User: The target is a DUF1858 domain-containing protein from Alphaproteobacteria: MRQTHLRAGMTLEEIMAHWPDTVAVMLRHHMLCVGCPITAFHSVSDACQEHGIDEKAFRRELELAITEG

The starting design is a 94-residue minibinder: SNPSAEELARRLEEVGARIDAKHRRGEKAPEEEARFDRLFQELRAAFVEAIRAGKMKRKFLDMLDMAVENAKEDGQYEKFGIVAALLLNLAANQ

The predicted pose of the binder on its target:
Amino acid sequence: MRQTHLRAGMTLEEIMAHWPDTVAVMLRHHMLCVGCPITAFHSVSDACQEHGIDEKAFRRELELAITEG
Amino acid sequence: SNPSAEELARRLEEVGARIDAKHRRGEKAPEEEARFDRLFQELRAAFVEAIRAGKMKRKFLDMLDMAVENAKEDGQYEKFGIVAALLLNLAANQ
Repeated sequence: MRQTHLRAGMTLEEIMAHWPDTVAVMLRHHMLCVGCPITAFHSVSDACQEHGIDEKAFRRELELAITEG
Repeated sequence: SNPSAEELARRLEEVGARIDAKHRRGEKAPEEEARFDRLFQELRAAFVEAIRAGKMKRKFLDMLDMAVENAKEDGQYEKFGIVAALLLNLAANQ
């Protein structure tokens, strides 16, 4: 069993560094924006709140990208 | 000389920032957009060559194509160069 899992407090940058396939999820949701260093310092929860995105659905997409990548 | 993929990403960020600045002023940027497109094609060709050489997985090219459309849809051309640099770094660590 893999010891690395998506943790609730990980930043978007940490997530993409661990699982490059999650970059596509970030792009689909327009989470990578200029002038907002959201990827470096924000958790999934913070990012979803700022962008008005359903956090549970977004986490599910991330988990799928992690599992299938 | 032939710029590296990393240098192309930096140039795309710079020209993208100029496009975005003009758009914020309500100006069109046809010359800058043409240069952006040429630089993008050069970068894309570098990704294709790296994939053919076995040095990069195809998924990074797919993400590059997604990133350029994302940046144009959002009117944030500068973002593409930033994402391209991220993809190059991630690909190097695969």

Where do they meet?

Advisor: The binder's third and fourth helices cover a largely nonpolar patch. From helix 3, Phe60, Met63, Met66 and Ala67 lie along the target's Pro20, Val23, Ala24 and Leu27, while helix 4 meets the target's Met16, Pro20, Leu32 and Val34. Binder Lys59 forms a salt bridge with target Asp21, and binder Asn70 and Asp74 hydrogen-bond to target His30. All structures here are computer models, and the effects on binding are predicted from them rather than measured.

User: What happens on changing the binder's methionine 63 to phenylalanine and glutamate 78 to aspartate?

Advisor: Met63 touches target Val23, and Glu78, in helix 4, touches target Val34. The pair gives a predicted gain and becomes the working design. Phe63 spans the target's Pro20, Val23, Ala24 and Leu27, while Asp78 has no lasting contact. The ring's wider nonpolar coverage probably helps, though the mutations are not tested separately.

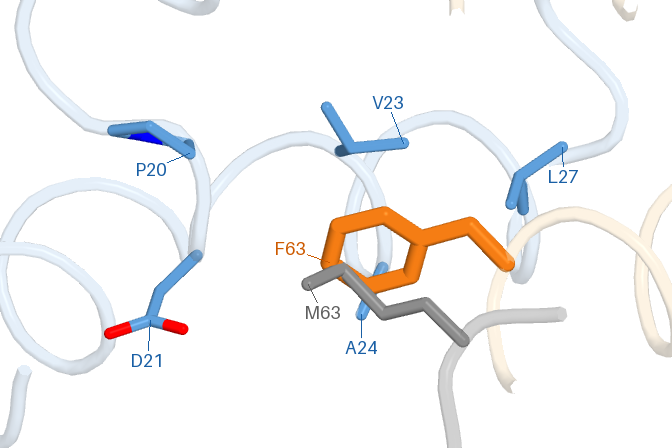
Methionine 63 to phenylalanine, with the old side chain gray, the new one orange, and target Pro20, Val23, Ala24 and Leu27 blue. Here and below, any dashes link polar atoms that lie close in one sampled model; the text counts only contacts that most of the models share.

User: And asparagine 70 to aspartate with lysine 79 to glutamate?

Advisor: Asn70 hydrogen-bonds to the target's His30 and Leu27 backbone; Lys79, in helix 4, rests on target Cys33 and Val34. This mutant is predicted to diminish binding sharply. Asp70 loses both bonds, although Glu79 bonds to the target backbone at Val34 and Gly35. The lost bonds or the added negative charge may be responsible.

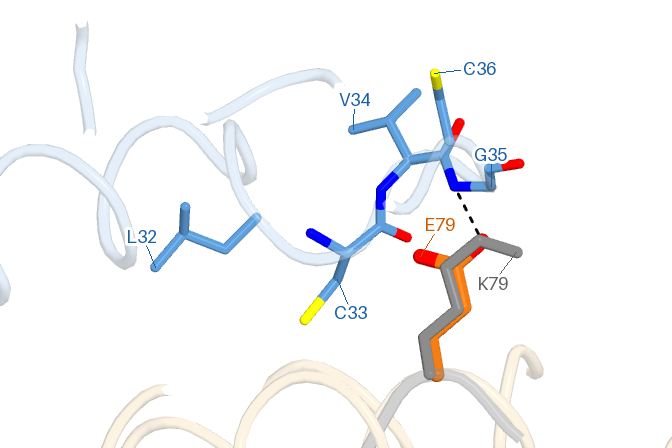
Lysine 79 to glutamate, beside target Cys33, Val34 and Gly35.

User: What about phenylalanine 60 to leucine and leucine 90 to phenylalanine?

Advisor: Phe60 now only grazes target Pro20, and Leu90, in helix 4, sits against target Met16 and Ala17. The predicted loss is large. Leu60 makes no steady contact, while Phe90 keeps both partners and adds target Val23. These contacts do not readily explain so big a drop.

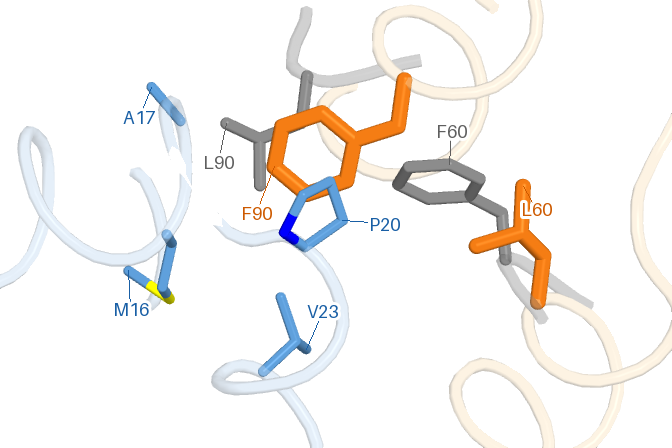
Leucine 90 to phenylalanine and phenylalanine 60 to leucine, with target Met16, Ala17, Pro20 and Val23.

User: Phenylalanine 60 to isoleucine with lysine 79 to glutamine?

Advisor: Phe60 brushes target Pro20, and Lys79 lies on target Cys33 and Val34. The result is a predicted loss. Gln79 keeps those contacts, but Ile60 falls out of reach. Removing either the ring or the positive charge could account for it.

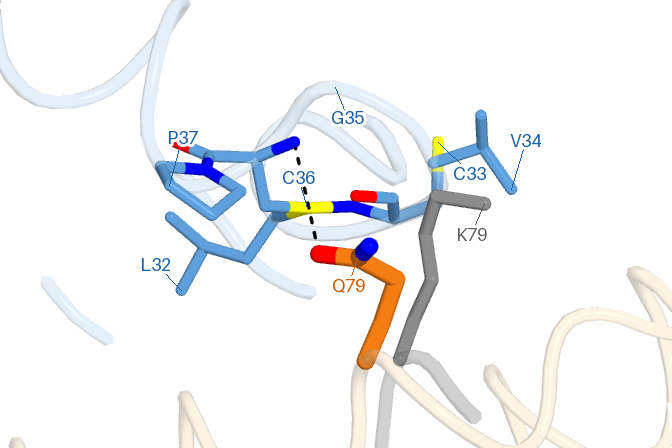
Lysine 79 to glutamine, near the target stretch from Leu32 to Pro37.

User: How about glutamate 73 to asparagine and leucine 86 to glutamine?

Advisor: Glu73, in helix 3, just reaches target His30; Leu86, in helix 4, covers target Met16 and Leu32. Together the mutations are predicted to diminish binding. Gln86 meets target Gly35 instead, Asn73 has no stable partner, and binder Asp74 stops packing against target His30. Giving up nonpolar contact without a strong polar interaction in return is a plausible cause.

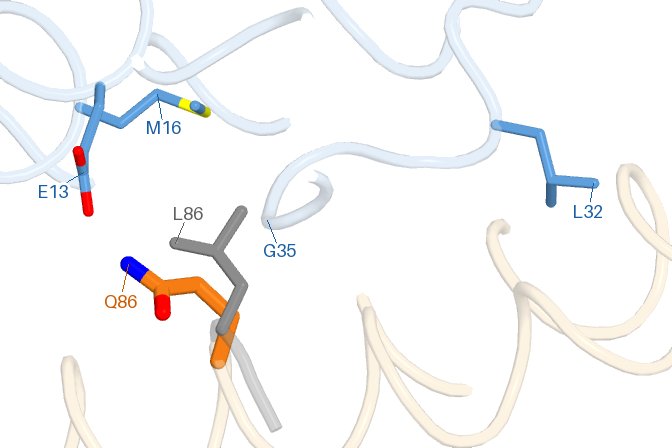
Leucine 86 to glutamine, among target Glu13, Met16, Leu32 and Gly35.

User: What does lysine 28 to leucine do?

Advisor: Binder Lys28 sits in a loop with no regular target contact. Predicted binding is essentially unchanged, so lysine stays. Leucine does not engage the target either, which likely explains the indifference.

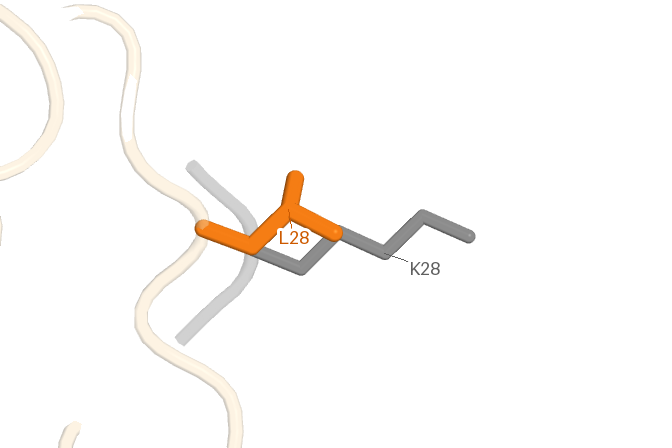
Lysine 28 to leucine, with no target residue near enough to draw.

User: And alanine 67 to glycine with glutamine 76 to asparagine?

Advisor: Ala67 lightly touches target Leu27 and Cys33, and the loop residue Gln76 skims target Cys33 and Val34. The prediction stays level, and neither mutation is kept. Gly67 remains a marginal contact, while Asn76 rests on target Cys33 and hydrogen-bonds to its backbone. A new hydrogen bond may gain little when it replaces bonds to water.

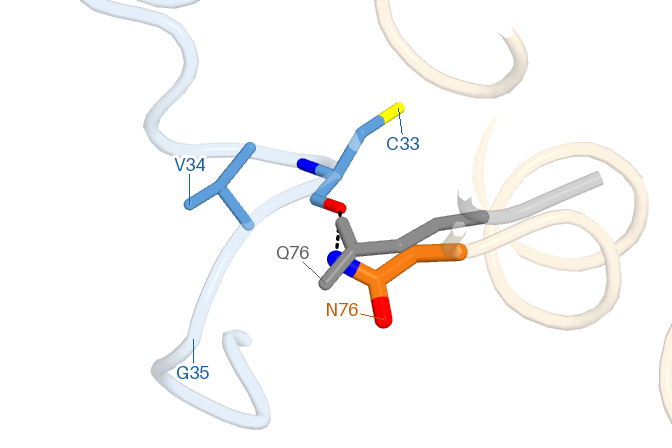
Glutamine 76 to asparagine, next to target Cys33, Val34 and Gly35.

User: What about asparagine 70 to valine?

Advisor: Asn70 makes hydrogen bonds to the target's His30 and Leu27 backbone. Valine is predicted to boost binding and joins the working design. It nestles against target His30 and Leu32. Binder Phe60, Met66 and Ala67 settle onto target Pro20, Ala24 and Leu27 respectively, though binder Phe63 leaves that leucine. This mutation stands alone, so the credit is its own: compact nonpolar packing apparently outweighs the hydrogen bonds.

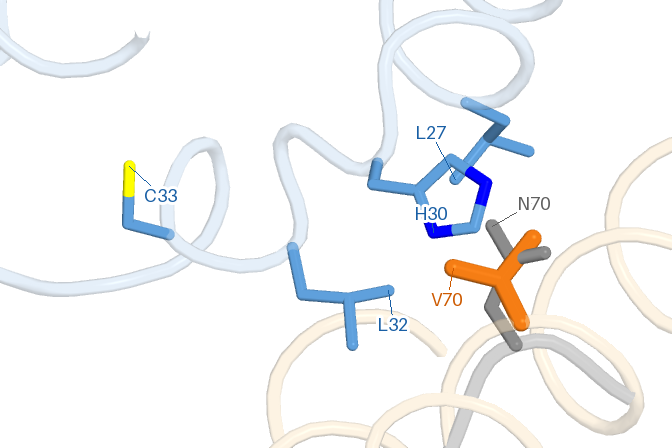
Asparagine 70 to valine, with target Leu27, His30, Leu32 and Cys33.

User: Alanine 67 to leucine with leucine 90 to glutamate?

Advisor: Ala67 now sits on target Leu27, and Leu90 on target Met16 and Ala17. A large predicted loss follows. The mutant cannot be placed reliably on the target, so its contacts are unknown. Leucine may crowd a tight spot, or glutamate may put charge against a nonpolar surface.

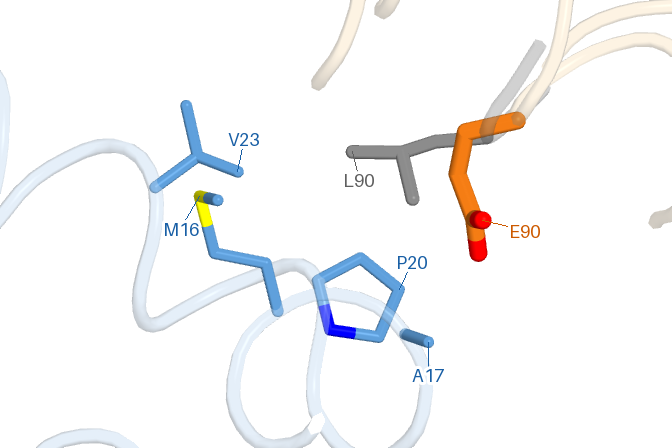
Leucine 90 to glutamate, overlaid on the working design's pose near target Met16, Ala17, Pro20 and Val23.

User: How do methionine 66 to tryptophan and valine 70 to serine fare?

Advisor: Met66 lies across target Ala24 and Leu27, and Val70 against target His30 and Leu32. The pair is predicted to diminish binding greatly. Trp66 additionally reaches target Arg28, and Ser70 hydrogen-bonds to target His30, but valine's packing disappears, as does that of binder Ala67 and Gln76. Serine probably undoes valine's benefit, and the bulky tryptophan may also interfere.

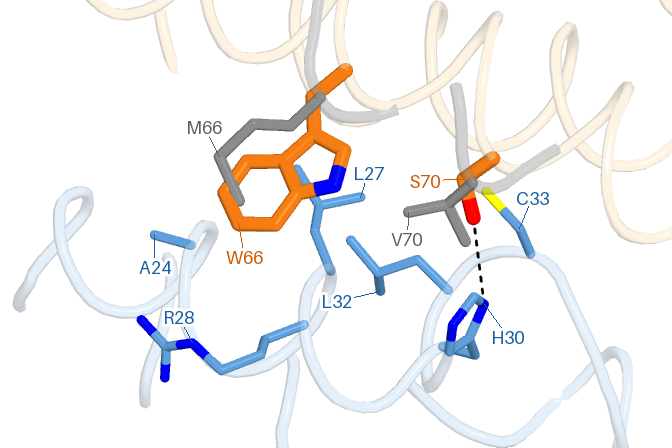
Methionine 66 to tryptophan and valine 70 to serine, with target Ala24, Leu27, Arg28, His30 and Leu32.

User: And glutamate 73 to aspartate?

Advisor: Glu73 has only a glancing contact with target His30. There is no appreciable predicted change, and glutamate remains. The shorter Asp73 keeps the charge but loses that touch, suggesting the contact matters little.

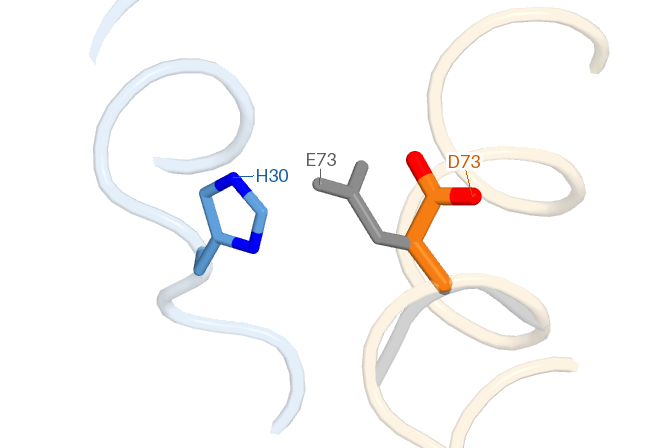
Glutamate 73 to aspartate, near target His30.

User: What about valine 70 to isoleucine and aspartate 74 to glutamine?

Advisor: Val70 contacts target His30 and Leu32, and Asp74, a helical turn away, hydrogen-bonds to the same histidine. This mutant shows a steep predicted loss. Ile70 shifts to target Leu27 and Cys33, Gln74 touches the histidine without bonding, and helix 4 loses contacts with target Gly35 and Cys36. Either the extra bulk or the missing bond could be at fault.

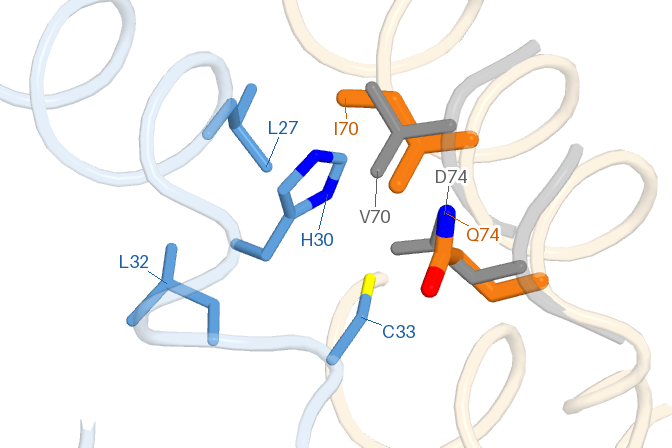
Valine 70 to isoleucine and aspartate 74 to glutamine, with target Leu27, His30, Leu32 and Cys33.

User: Methionine 66 to leucine with glutamine 76 to glutamate?

Advisor: Met66 covers target Ala24 and Leu27, and Gln76 now leans on target Leu32. Predicted binding holds about steady, and neither is adopted. Leu66 keeps both partners, while Glu76 only brushes its own. A similarly sized nonpolar residue seems sufficient at position 66.

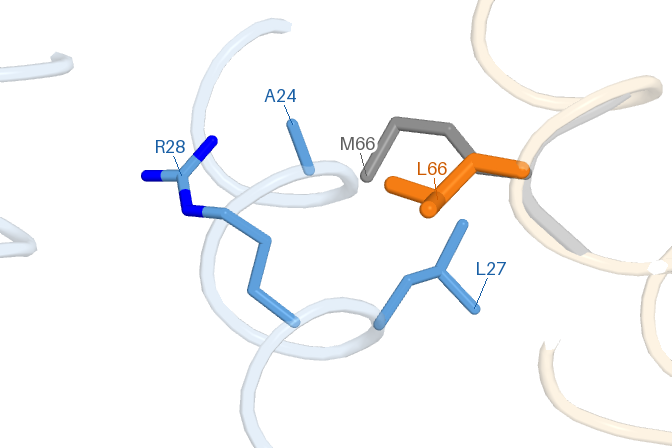
Methionine 66 to leucine, beside target Ala24, Leu27 and Arg28.

User: And phenylalanine 60 to methionine with leucine 86 to alanine?

Advisor: Phe60 rests on target Pro20, and Leu86 now on target Met16, Val34 and Gly35. The outcome is a large predicted loss. Met60 hardly reaches the proline, Ala86 retains only the glycine, and binder Leu90 comes off target Met16 and Ala17. Packing lost with little compensation is the likely reason.

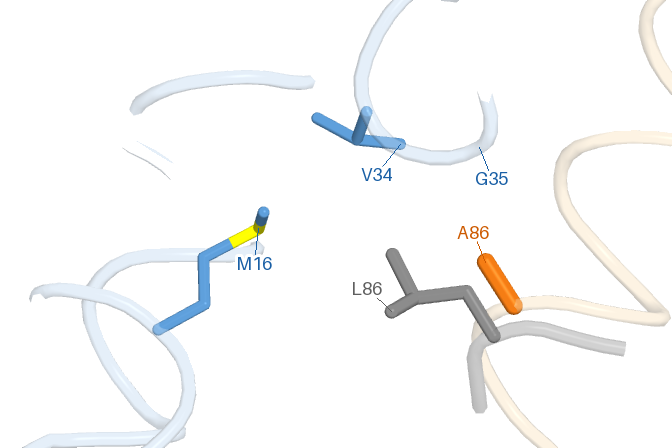
Leucine 86 to alanine, facing target Met16, Val34 and Gly35.

User: How about phenylalanine 63 to aspartate and methionine 66 to isoleucine?

Advisor: Phe63 covers target Pro20, Val23 and Ala24, and Met66 covers target Ala24 and Leu27. These mutations are predicted to diminish binding. Asp63 touches only target Leu27, and Ile66 meets target Leu27 and Arg28. Binder Lys59 gains contacts, but binder Leu90 loses its own. A small charged group probably suits this nonpolar patch poorly, though its effect is not isolated.

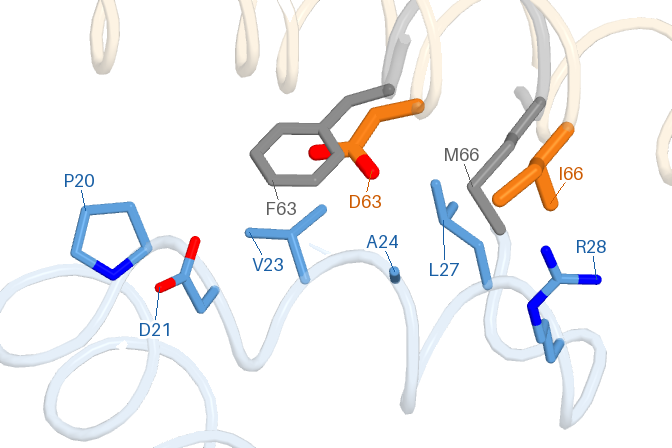
Phenylalanine 63 to aspartate and methionine 66 to isoleucine, with target Pro20, Val23, Ala24, Leu27 and Arg28.

User: And isoleucine 82 to glycine with leucine 86 to lysine?

Advisor: In helix 4, Ile82 lies on target Gly35 and Cys36, and Leu86 on target Met16, Val34 and Gly35. The mutant brings a predicted gain, and both mutations enter the working design. Gly82 scarcely meets the target, but Lys86 forms a salt bridge with target Glu13. That charge pair may repay the lost packing as glutamine and alanine cannot, although glycine's share is unknown.

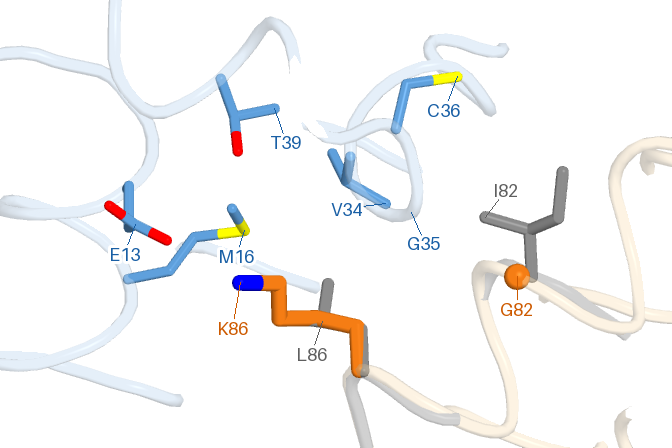
Leucine 86 to lysine and isoleucine 82 to glycine, with target Glu13, Met16, Val34, Gly35 and Cys36.

User: What about phenylalanine 60 to isoleucine and alanine 71 to tyrosine?

Advisor: Phe60 sits on target Pro20, and Ala71, in helix 3, grazes target Leu32. The predicted loss is severe. Ile60 loses the proline. Tyr71 hydrogen-bonds to the backbone of target Leu32, but binder Val70, Gln76 and Lys79 all lose their hold on that leucine, suggesting that the large ring displaces them.

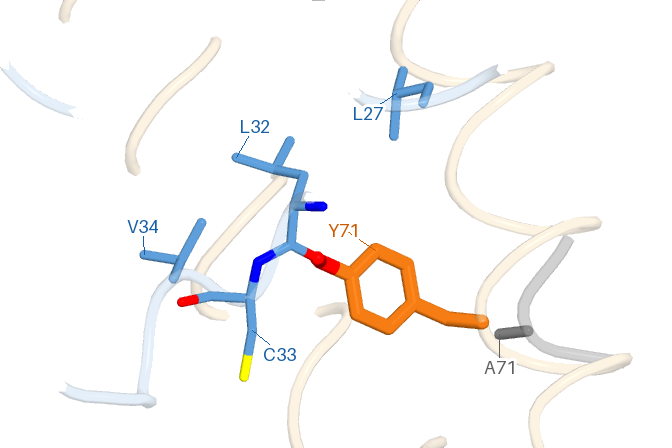
Alanine 71 to tyrosine, with target Leu27, Leu32, Cys33 and Val34.

User: Which design comes out best overall?

Advisor: It combines methionine 63 to phenylalanine, asparagine 70 to valine, glutamate 78 to aspartate, isoleucine 82 to glycine and leucine 86 to lysine. Its predicted gain over the start is large, and its interface is confidently modelled. Its sequence is: SNPSAEELARRLEEVGARIDAKHRRGEKAPEEEARFDRLFQELRAAFVEAIRAGKMKRKFLDFLDMAVEVAKEDGQYDKFGGVAAKLLNLAANQ

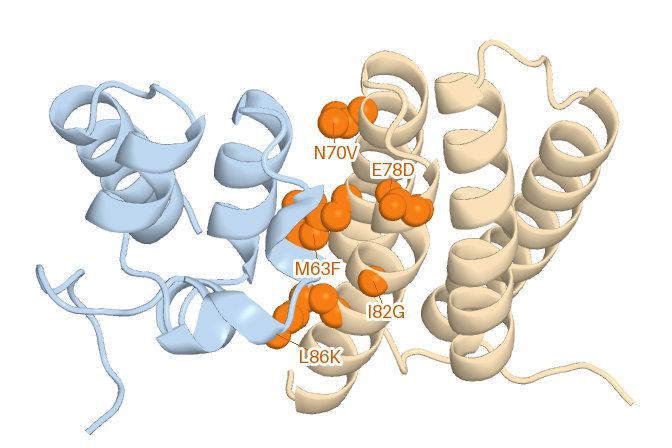
The whole final complex, with the target pale blue, the binder pale orange and the mutated side chains as orange spheres.

User: So what does this target want from a binder?

Advisor: The predictions favor a closely fitted nonpolar face on helix 3: aromatic rings at 60 and 63 over target Pro20, Val23 and Ala24, methionine or leucine at 66, and valine at 70 against target His30 and Leu32. Valine has the cleanest evidence, since the other preferences come from paired mutations. On helix 4, the best design sets Lys79 and Val83 against target Leu32, and Leu90 against target Met16. Polar partners surround this core: binder Lys59 with target Asp21, binder Asp74 with target His30, and binder Lys86 with target Glu13.

With the same caution about pairs, the predictions disfavor replacing binder Phe60, adding bulk at 67, 70, 71 or 90, placing acids at 63, 70, 79 or 90, and giving up packing at 86 without a salt bridge in return.